# Mutating a nanobody against a phytocyanin domain-containing protein

The target is a phytocyanin domain-containing protein from lamiids: MKMQNHQNLLIKFSLLLIIILHHESYAMQHLVGDSIWTIPPTNNFYTNWSSSQVFFPGDTLYFQFDPEFYNVMQVSRREYGYCTSNQAYKVFNDGPLNITLIESGVFYYMCNILNYCELGQKFSVTVLQNSSNNYVPPPSTSS

The starting nanobody, numbered sequentially along its chain, is: EVQLVESGGGLVQAGGSLRLSCVASGITIRDHVMAWYRQPPGNERDWVATIRGDKADYADSVKGRFTVSRDNAKNTLYLQMNSLEPEDTATYYCWDASERIWGQGTLVTVSS

Folding the sequences together gives this model.
């Protein structure tokens, strides 16, 4: 790579920023279920999908669906277990839907239409604490 | 006893058409959420289409080529498949989501 004539002393910082700025924005978009958000073919379909993923803050969950058929509720662990949503934390009646995962923790999602949650249209997400291993050192790109 | 029985599968050349049927017995599917799934050889079942009432939704890969419909008088779900491609080769399954019942599947093979 050709040296950028001393991008001056700012190489230490500014860049990052730029390119970097979020070149290393490693936020992933996760297509929920790798398909549409629907009544799944088995009770553990979404749980298996979620377990096969790795989630960090900044990632998004993408729910592909027609809101004429489904919705998304973010609920407590208790309501997740009972498939109730009387005190849902968030209600999303529109789609397709992107939800950004803001902080680490375990979060619970379900569809509250009819008995779809009981039929397995629900899952939990374990969002890991962000890793400093994603650090990208200042570009020695100068080289 | 409750059954869903698919039929209409077979071998067809690319560009061809097939119509699959799913006859329900032991239940009435009139108000049920019904769907078609397909399982390509060596792969997982993939969603194809869903119907609830008169509303239908389709996977992007089949939109404009496939049409799901229901004849309540015959208690039968249909999947009209046009402009078939080799990638459509799969065992096709009827699914009654309201009763959580699968049919046995019907094989569709699309030759290039």
């Amino acid at each position: 790579m050709k040296m950028q004539n001393h991008q001056n002393l700012l190489i230490k910082f500014s860049l990052l920023l730029i390119i970097i700025l979020h070149h290393e924005s490693y936020a992933m978009q996760h297509l929920v279920g790798d398909s549409i958000w629907t009544i799944p073919p088995t009770n553990n379909f979404y749980t298996n999908w979620s377990s096969s993923q790795v989630f960090f803050p900044g990632d998004t969950l993408y729910f592909q669906f027609d809101p004429e058929f489904y919705n998304v509720m973010q609920v407590s662990r208790r309501e997740y277990g009972y498939c109730t949503s009387n005190q849902a934390y968030k209600v999303f009646n529109d789609g397709p839907l992107n939800i950004t995962l803001i902080e680490s923790g375990v979060f619970y999602y379900m569809c509250n239409i009819l008995n779809y949650c009981e039929l397995g249209q629900k899952f939990s997400v374990t969002v890991l604490q962000n890793s400093s291993n994603n650090y990208v050192p200042p570009p020695s790109t100068s080289s | 006893e409750v059954q869903l029985v698919e039929s209409g599968g077979g071998l067809v050349q690319a560009g061809g058409s097939l119509r699959l049927s799913c006859v329900a017995s032991g239940i009435t599917i009139r108000d049920h959420v019904m769907a078609w799934y397909r399982q390509p050889p060596g792969n997982e079942r993939d969603w194809v289409a869903t119907i609830r009432g008169d509303k239908a939704d389709y996977a992007d890969s089949v939109k404009g080529r496939f049409t799901v419909s229901r004849d309540n008088a015959k208690n039968t779900l249909y999947l009209q498949m046009n402009s078939l491609e080799p990638e459509d080769t799969a065992t096709y399954y009827c699914w009654d989501a309201s009763e959580r019942i699968w049919g046995q599947g019907t094989l569709v093979t699309v030759s290039s």

Nothing here comes from an assay: every structure and every effect on binding is a model's prediction.

## A56P and A97I

The nanobody's Ala56 in CDR2 grazes target Phe69, and Ala97 in CDR3 rests against target Ile39. What happens when they become proline and isoleucine?

The design ranks far lower than the start, which remains the incumbent. The model cannot place it reliably on the target. Proline may distort CDR2, or the branched isoleucine may crowd Ile39.

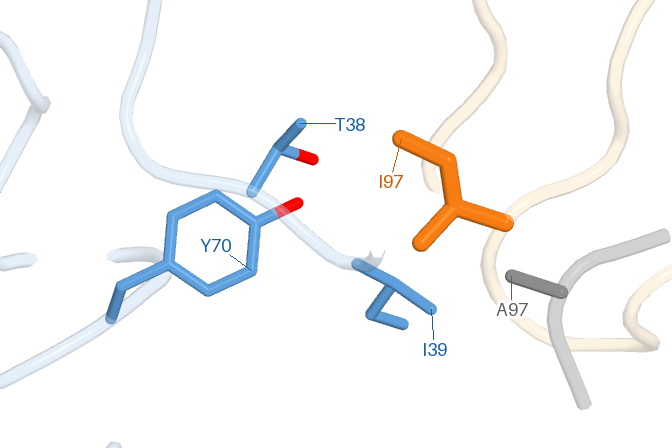
A97I beside target Thr38, Ile39 and Tyr70, with the old side chain gray, the new one orange and target residues blue. Only one of the repeated predictions is pictured each time, with dashes for its possible hydrogen bonds; the description keeps to bonds found in a majority of the models.

## W95M and R100Y

In CDR3, Trp95 lies against target Pro41, while Arg100 leans on target Leu119 and hydrogen-bonds to its backbone and to target Asn43. How do methionine and tyrosine fare in their places?

By the model, this design is much less likely to bind, and no dependable complex emerges. Methionine lacks the flat ring that suits a proline, and tyrosine cannot reproduce arginine's hydrogen bonding, so either loss could matter.

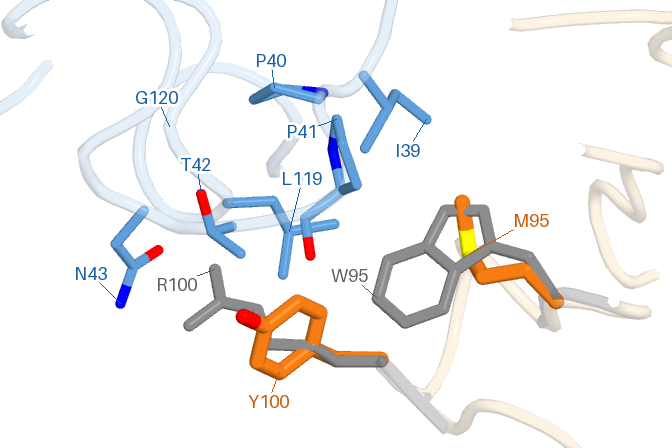
R100Y and W95M laid onto the incumbent's pose, near target Pro41, Asn43 and Leu119.

## R52I and R100Q

Arg52 in CDR2 lies along target Phe69 and hydrogen-bonds to the target's Tyr116 and the backbone of Glu68 and Phe69. What if it becomes isoleucine while Arg100, the partner of target Asn43 and Leu119, becomes glutamine?

The modelled interaction gets weaker, and its geometry is uncertain. Isoleucine's side chain cannot donate hydrogen bonds and glutamine has a shorter reach than arginine, so polar contacts may suffer at both sites.

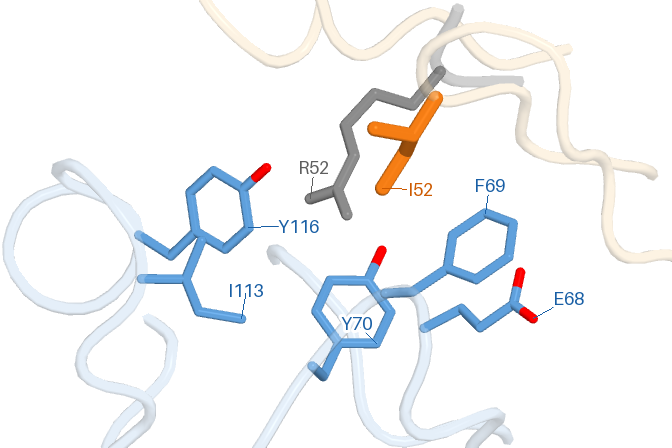
R52I with target Glu68, Phe69 and Tyr116.

## D54E and S98D

Neither Asp54 in CDR2 nor Ser98 in CDR3 touches the target consistently. What comes of lengthening the first to glutamate and making the second an aspartate?

This design ranks lower and has no trustworthy placement. The incumbent's contacts do not explain why.

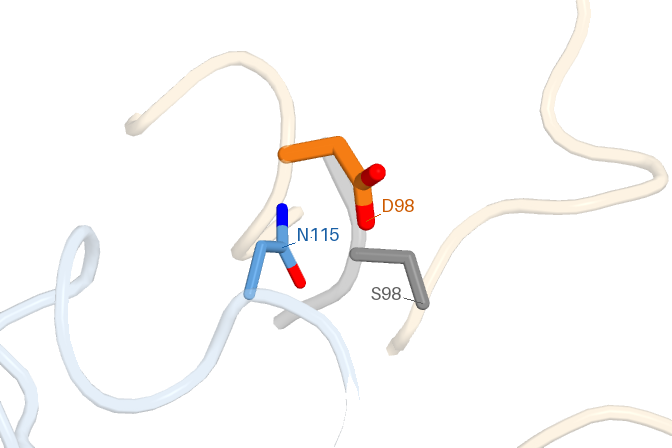
S98D with target Asn115.

## V33L

Val33 in CDR1 sits against target Ile39. What does leucine, one carbon larger, do here?

The modelled interaction gets much stronger, and this design becomes the incumbent. Leu33 now meets target Tyr70 and Tyr116 rather than Ile39. Its extra reach probably lets it bury hydrophobic surface against aromatic rings that are too distant for valine.

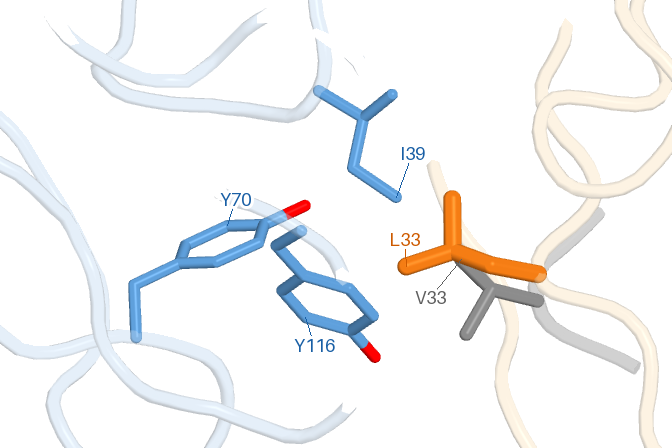
V33L among target Ile39, Tyr70 and Tyr116.

## D57F and A97M

Asp57 in CDR2 touches target Phe69 and lies near another negative charge, target Asp66, while Ala97 contacts target Ile39. How does the design respond to phenylalanine at 57 and methionine at 97?

It ranks far lower, so neither mutation is kept. Phe57 contacts target Ile36, Asp66 and Phe69, and Met97 stays on Ile39. Leu33 also picks up target Phe69, and Trp95 target Pro40, but Arg52 loses its hydrogen bond to the Phe69 backbone. The added bulk may shift the interface, buying nonpolar contact at the expense of polar fit.

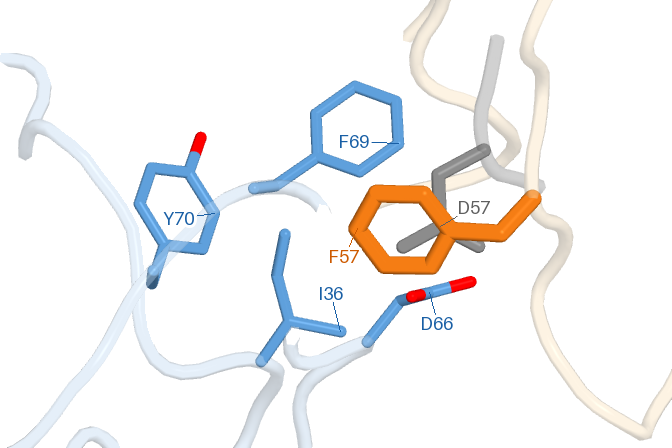
D57F with target Ile36, Asp66, Phe69 and Tyr70.

## I51V and K55W

Within CDR2, Ile51 only brushes target Phe69, whereas Lys55 rests against it. What follows from valine at 51 and tryptophan at 55?

Binding becomes far less likely by the model, which finds no convincing arrangement. Tryptophan may be too bulky beside Phe69, or trimming Ile51 may loosen the support beneath the loop.

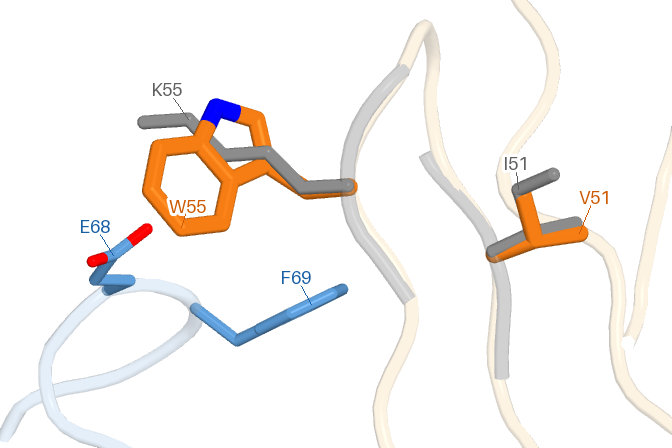
K55W and I51V laid onto the incumbent's pose, beside target Glu68 and Phe69.

## R30G and L33V

In CDR1, Arg30 has no lasting target contact, and Leu33 presses on target Tyr70 and Tyr116. What if Arg30 becomes glycine and position 33 returns to valine?

A much weaker modelled interaction results, with no reliable structure. Losing leucine is the likely cause, given the earlier effect of V33L alone, although glycine could also make the loop floppier.

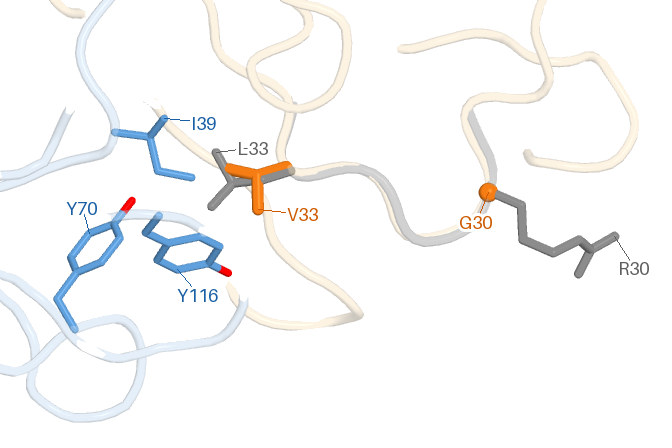
L33V and R30G, with target Ile39, Tyr70 and Tyr116.

## T50I and S98N

Thr50 in CDR2 contacts target Phe69, and Ser98 in the incumbent just skims target Leu119. Where do isoleucine at 50 and asparagine at 98 leave the design?

It ranks higher, and both mutations join Leu33 in the new incumbent. Ile50 touches target Tyr70 as well as Phe69, while Asn98 still only skims Leu119. Elsewhere, framework Asp46 gains a hydrogen bond to target Ser35, and Asp57 settles against target Asp66. A wholly nonpolar side chain at 50 plausibly suits the aromatic patch, but the two mutations' contributions cannot be separated.

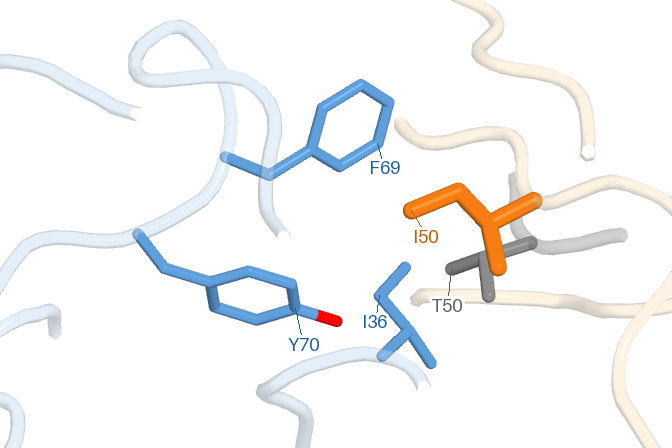
T50I with target Ile36, Phe69 and Tyr70.

## L33Y

Leu33 lies against target Tyr70 and Tyr116. What happens if it too becomes a tyrosine?

The model finds this design much less likely to bind and cannot settle on a complex. The site appears selective for size: valine seems too short, while tyrosine's rigid ring and hydroxyl are probably more than it can accommodate.

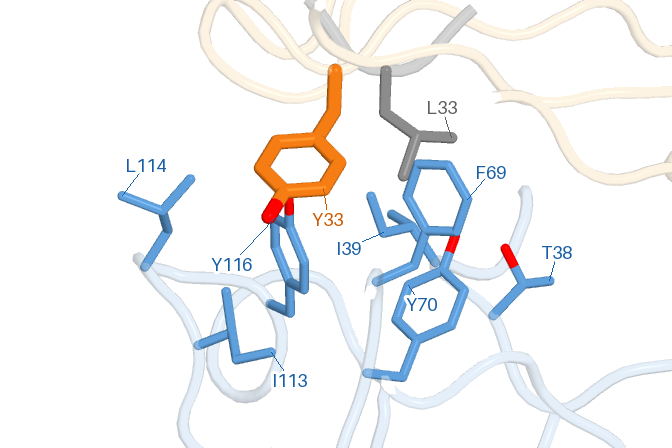
L33Y among target residues including Ile39, Phe69, Tyr70 and Tyr116.

## L33F and I50L

Leu33 contacts target Tyr70 and Tyr116, and Ile50 contacts target Phe69 and Tyr70. How do phenylalanine at 33 and leucine at 50 compare?

The pair ranks far below the incumbent, and its contacts cannot be read with confidence. Phenylalanine has no hydroxyl, which hints that ring bulk is the trouble at 33, though the altered branching at 50 could also be responsible.

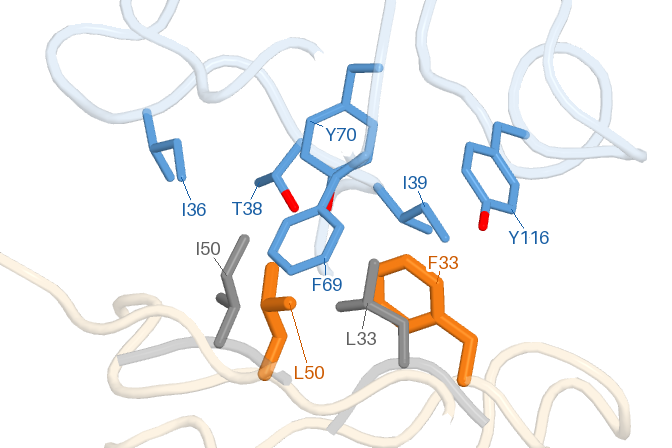
L33F and I50L with target Ile39, Phe69, Tyr70 and Tyr116.

## A56E and R100Q

Ala56 lightly touches target Asp66 and Phe69, and Arg100 hydrogen-bonds to target Asn43 and the Leu119 backbone. What is the effect of glutamate at 56 with glutamine at 100?

The modelled interaction gets much weaker, leaving the nanobody's position unresolved. Glutamate may be repelled by Asp66, and glutamine may fall short of arginine's partners. Both designs containing R100Q rank lower, but neither isolates it.

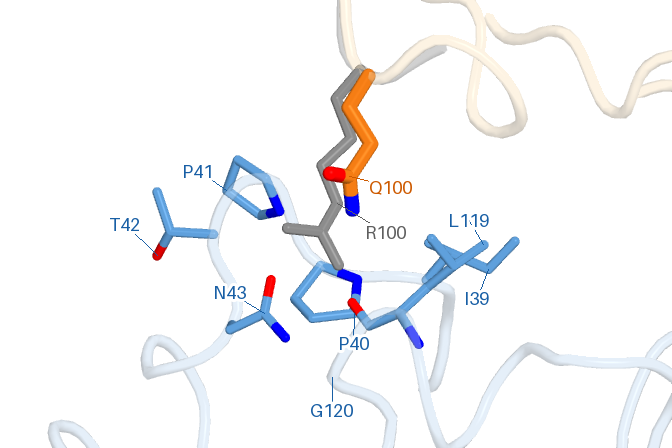
R100Q laid onto the incumbent's pose, near target Thr42, Asn43 and Leu119.

## I50L and D57E

Ile50 rests on target Phe69 and Tyr70, while Asp57 touches Phe69 and the similarly charged target Asp66. What do the conservative swaps to leucine and glutamate bring?

They make binding much less likely in the model, and no credible complex forms. Glutamate may push its negative charge closer to Asp66. Leucine may also fit the aromatic patch poorly, since both designs with I50L fall sharply, though each carries another mutation.

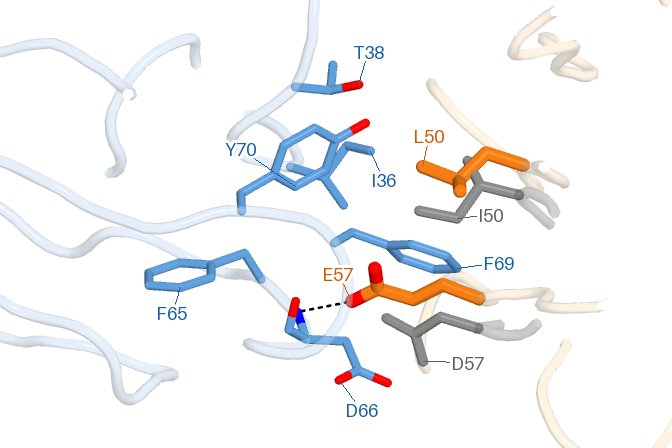
D57E and I50L with target Asp66, Phe69 and Tyr70.

## D57T and E99G

Asp57 sits against target Asp66 and Phe69, whereas Glu99 in CDR3 makes no regular contact. What if these acids give way to threonine and glycine?

The modelled interaction gets stronger, and the design takes over as incumbent with both mutations. Thr57 keeps the contacts with Asp66 and Phe69 without the negative charge, and Leu33 now reaches target Ile39 too. Relief of repulsion by a small neutral residue is a reasonable explanation, but Gly99 also removes a charge and may let CDR3 adjust.

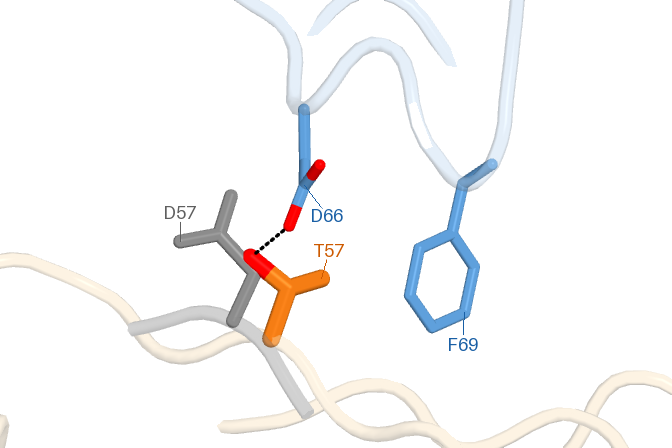
D57T with target Asp66 and Phe69.

## R100E

Arg100 now lies against target Thr42, Asn43 and Leu119, hydrogen-bonding to Asn43 and the Leu119 backbone. What does reversing its charge do?

The design ranks far lower, with no well-defined placement, and the incumbent stays. This mutation stands alone, so the drop belongs to position 100. Glutamate is shorter and cannot donate hydrogen bonds as arginine does, which probably breaks these links.

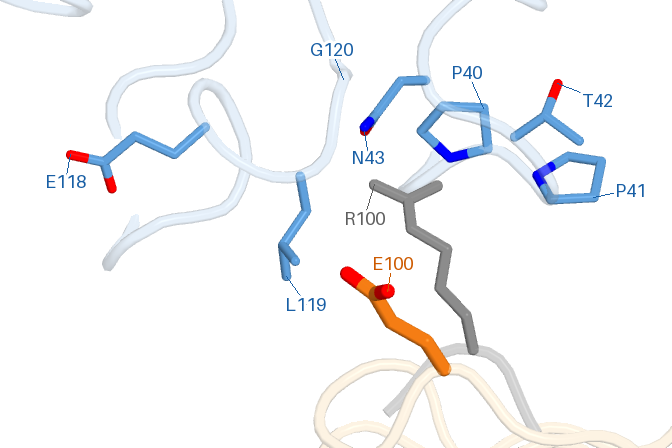
R100E laid onto the incumbent's pose, near target Thr42, Asn43, Glu118 and Leu119.

## V33L, T50I, D57T, S98N and E99G together

Which design ranks highest overall?

The incumbent carrying these five mutations does. It ranks far higher than the start, and its interface is predicted with confidence.

Its sequence is: EVQLVESGGGLVQAGGSLRLSCVASGITIRDHLMAWYRQPPGNERDWVAIIRGDKATYADSVKGRFTVSRDNAKNTLYLQMNSLEPEDTATYYCWDANGRIWGQGTLVTVSS

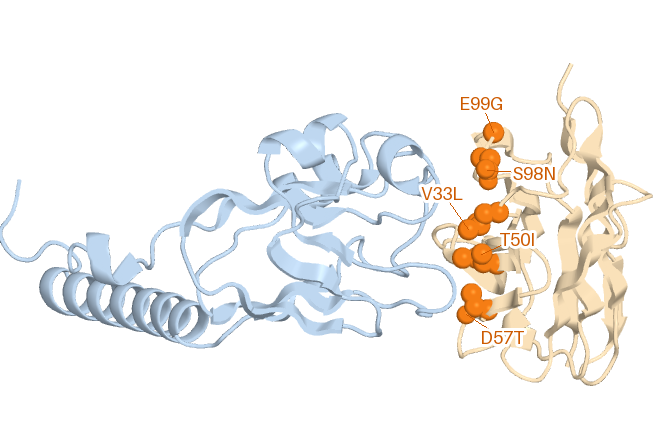
The whole final complex, with the target pale blue, the nanobody pale orange and the side chains that differ from the start as orange spheres.

What does this target want from a binder?

The predictions favor medium-sized aliphatic side chains against the target's hydrophobic surface. The clearest case is leucine at nanobody position 33, which contacts target Ile39, Tyr70 and Tyr116 and far outranks valine or tyrosine. Around target Phe69, the favored CDR2 combines isoleucine at 50, a small neutral threonine at 57, Arg52 hydrogen-bonding to the target's backbone and Tyr116, and Lys55 forming a salt bridge with target Glu68.

In CDR3, they favor keeping arginine at 100 for its hydrogen bonds to target Asn43 and the Leu119 backbone, along with Trp95 on target Pro41 and the small Ala97 on target Ile39. The framework takes part as well, with Asp46 bonding to target Ser35 and Trp47 resting on target Ile36, though neither is varied here.

The predictions argue most directly against valine or tyrosine at 33 and glutamate at 100. With less certainty, because the mutations come in pairs, they also discourage acidic residues near target Asp66, phenylalanine at 33, leucine at 50, proline at 56, and bulky hydrophobic replacements at 55, 57 or 97.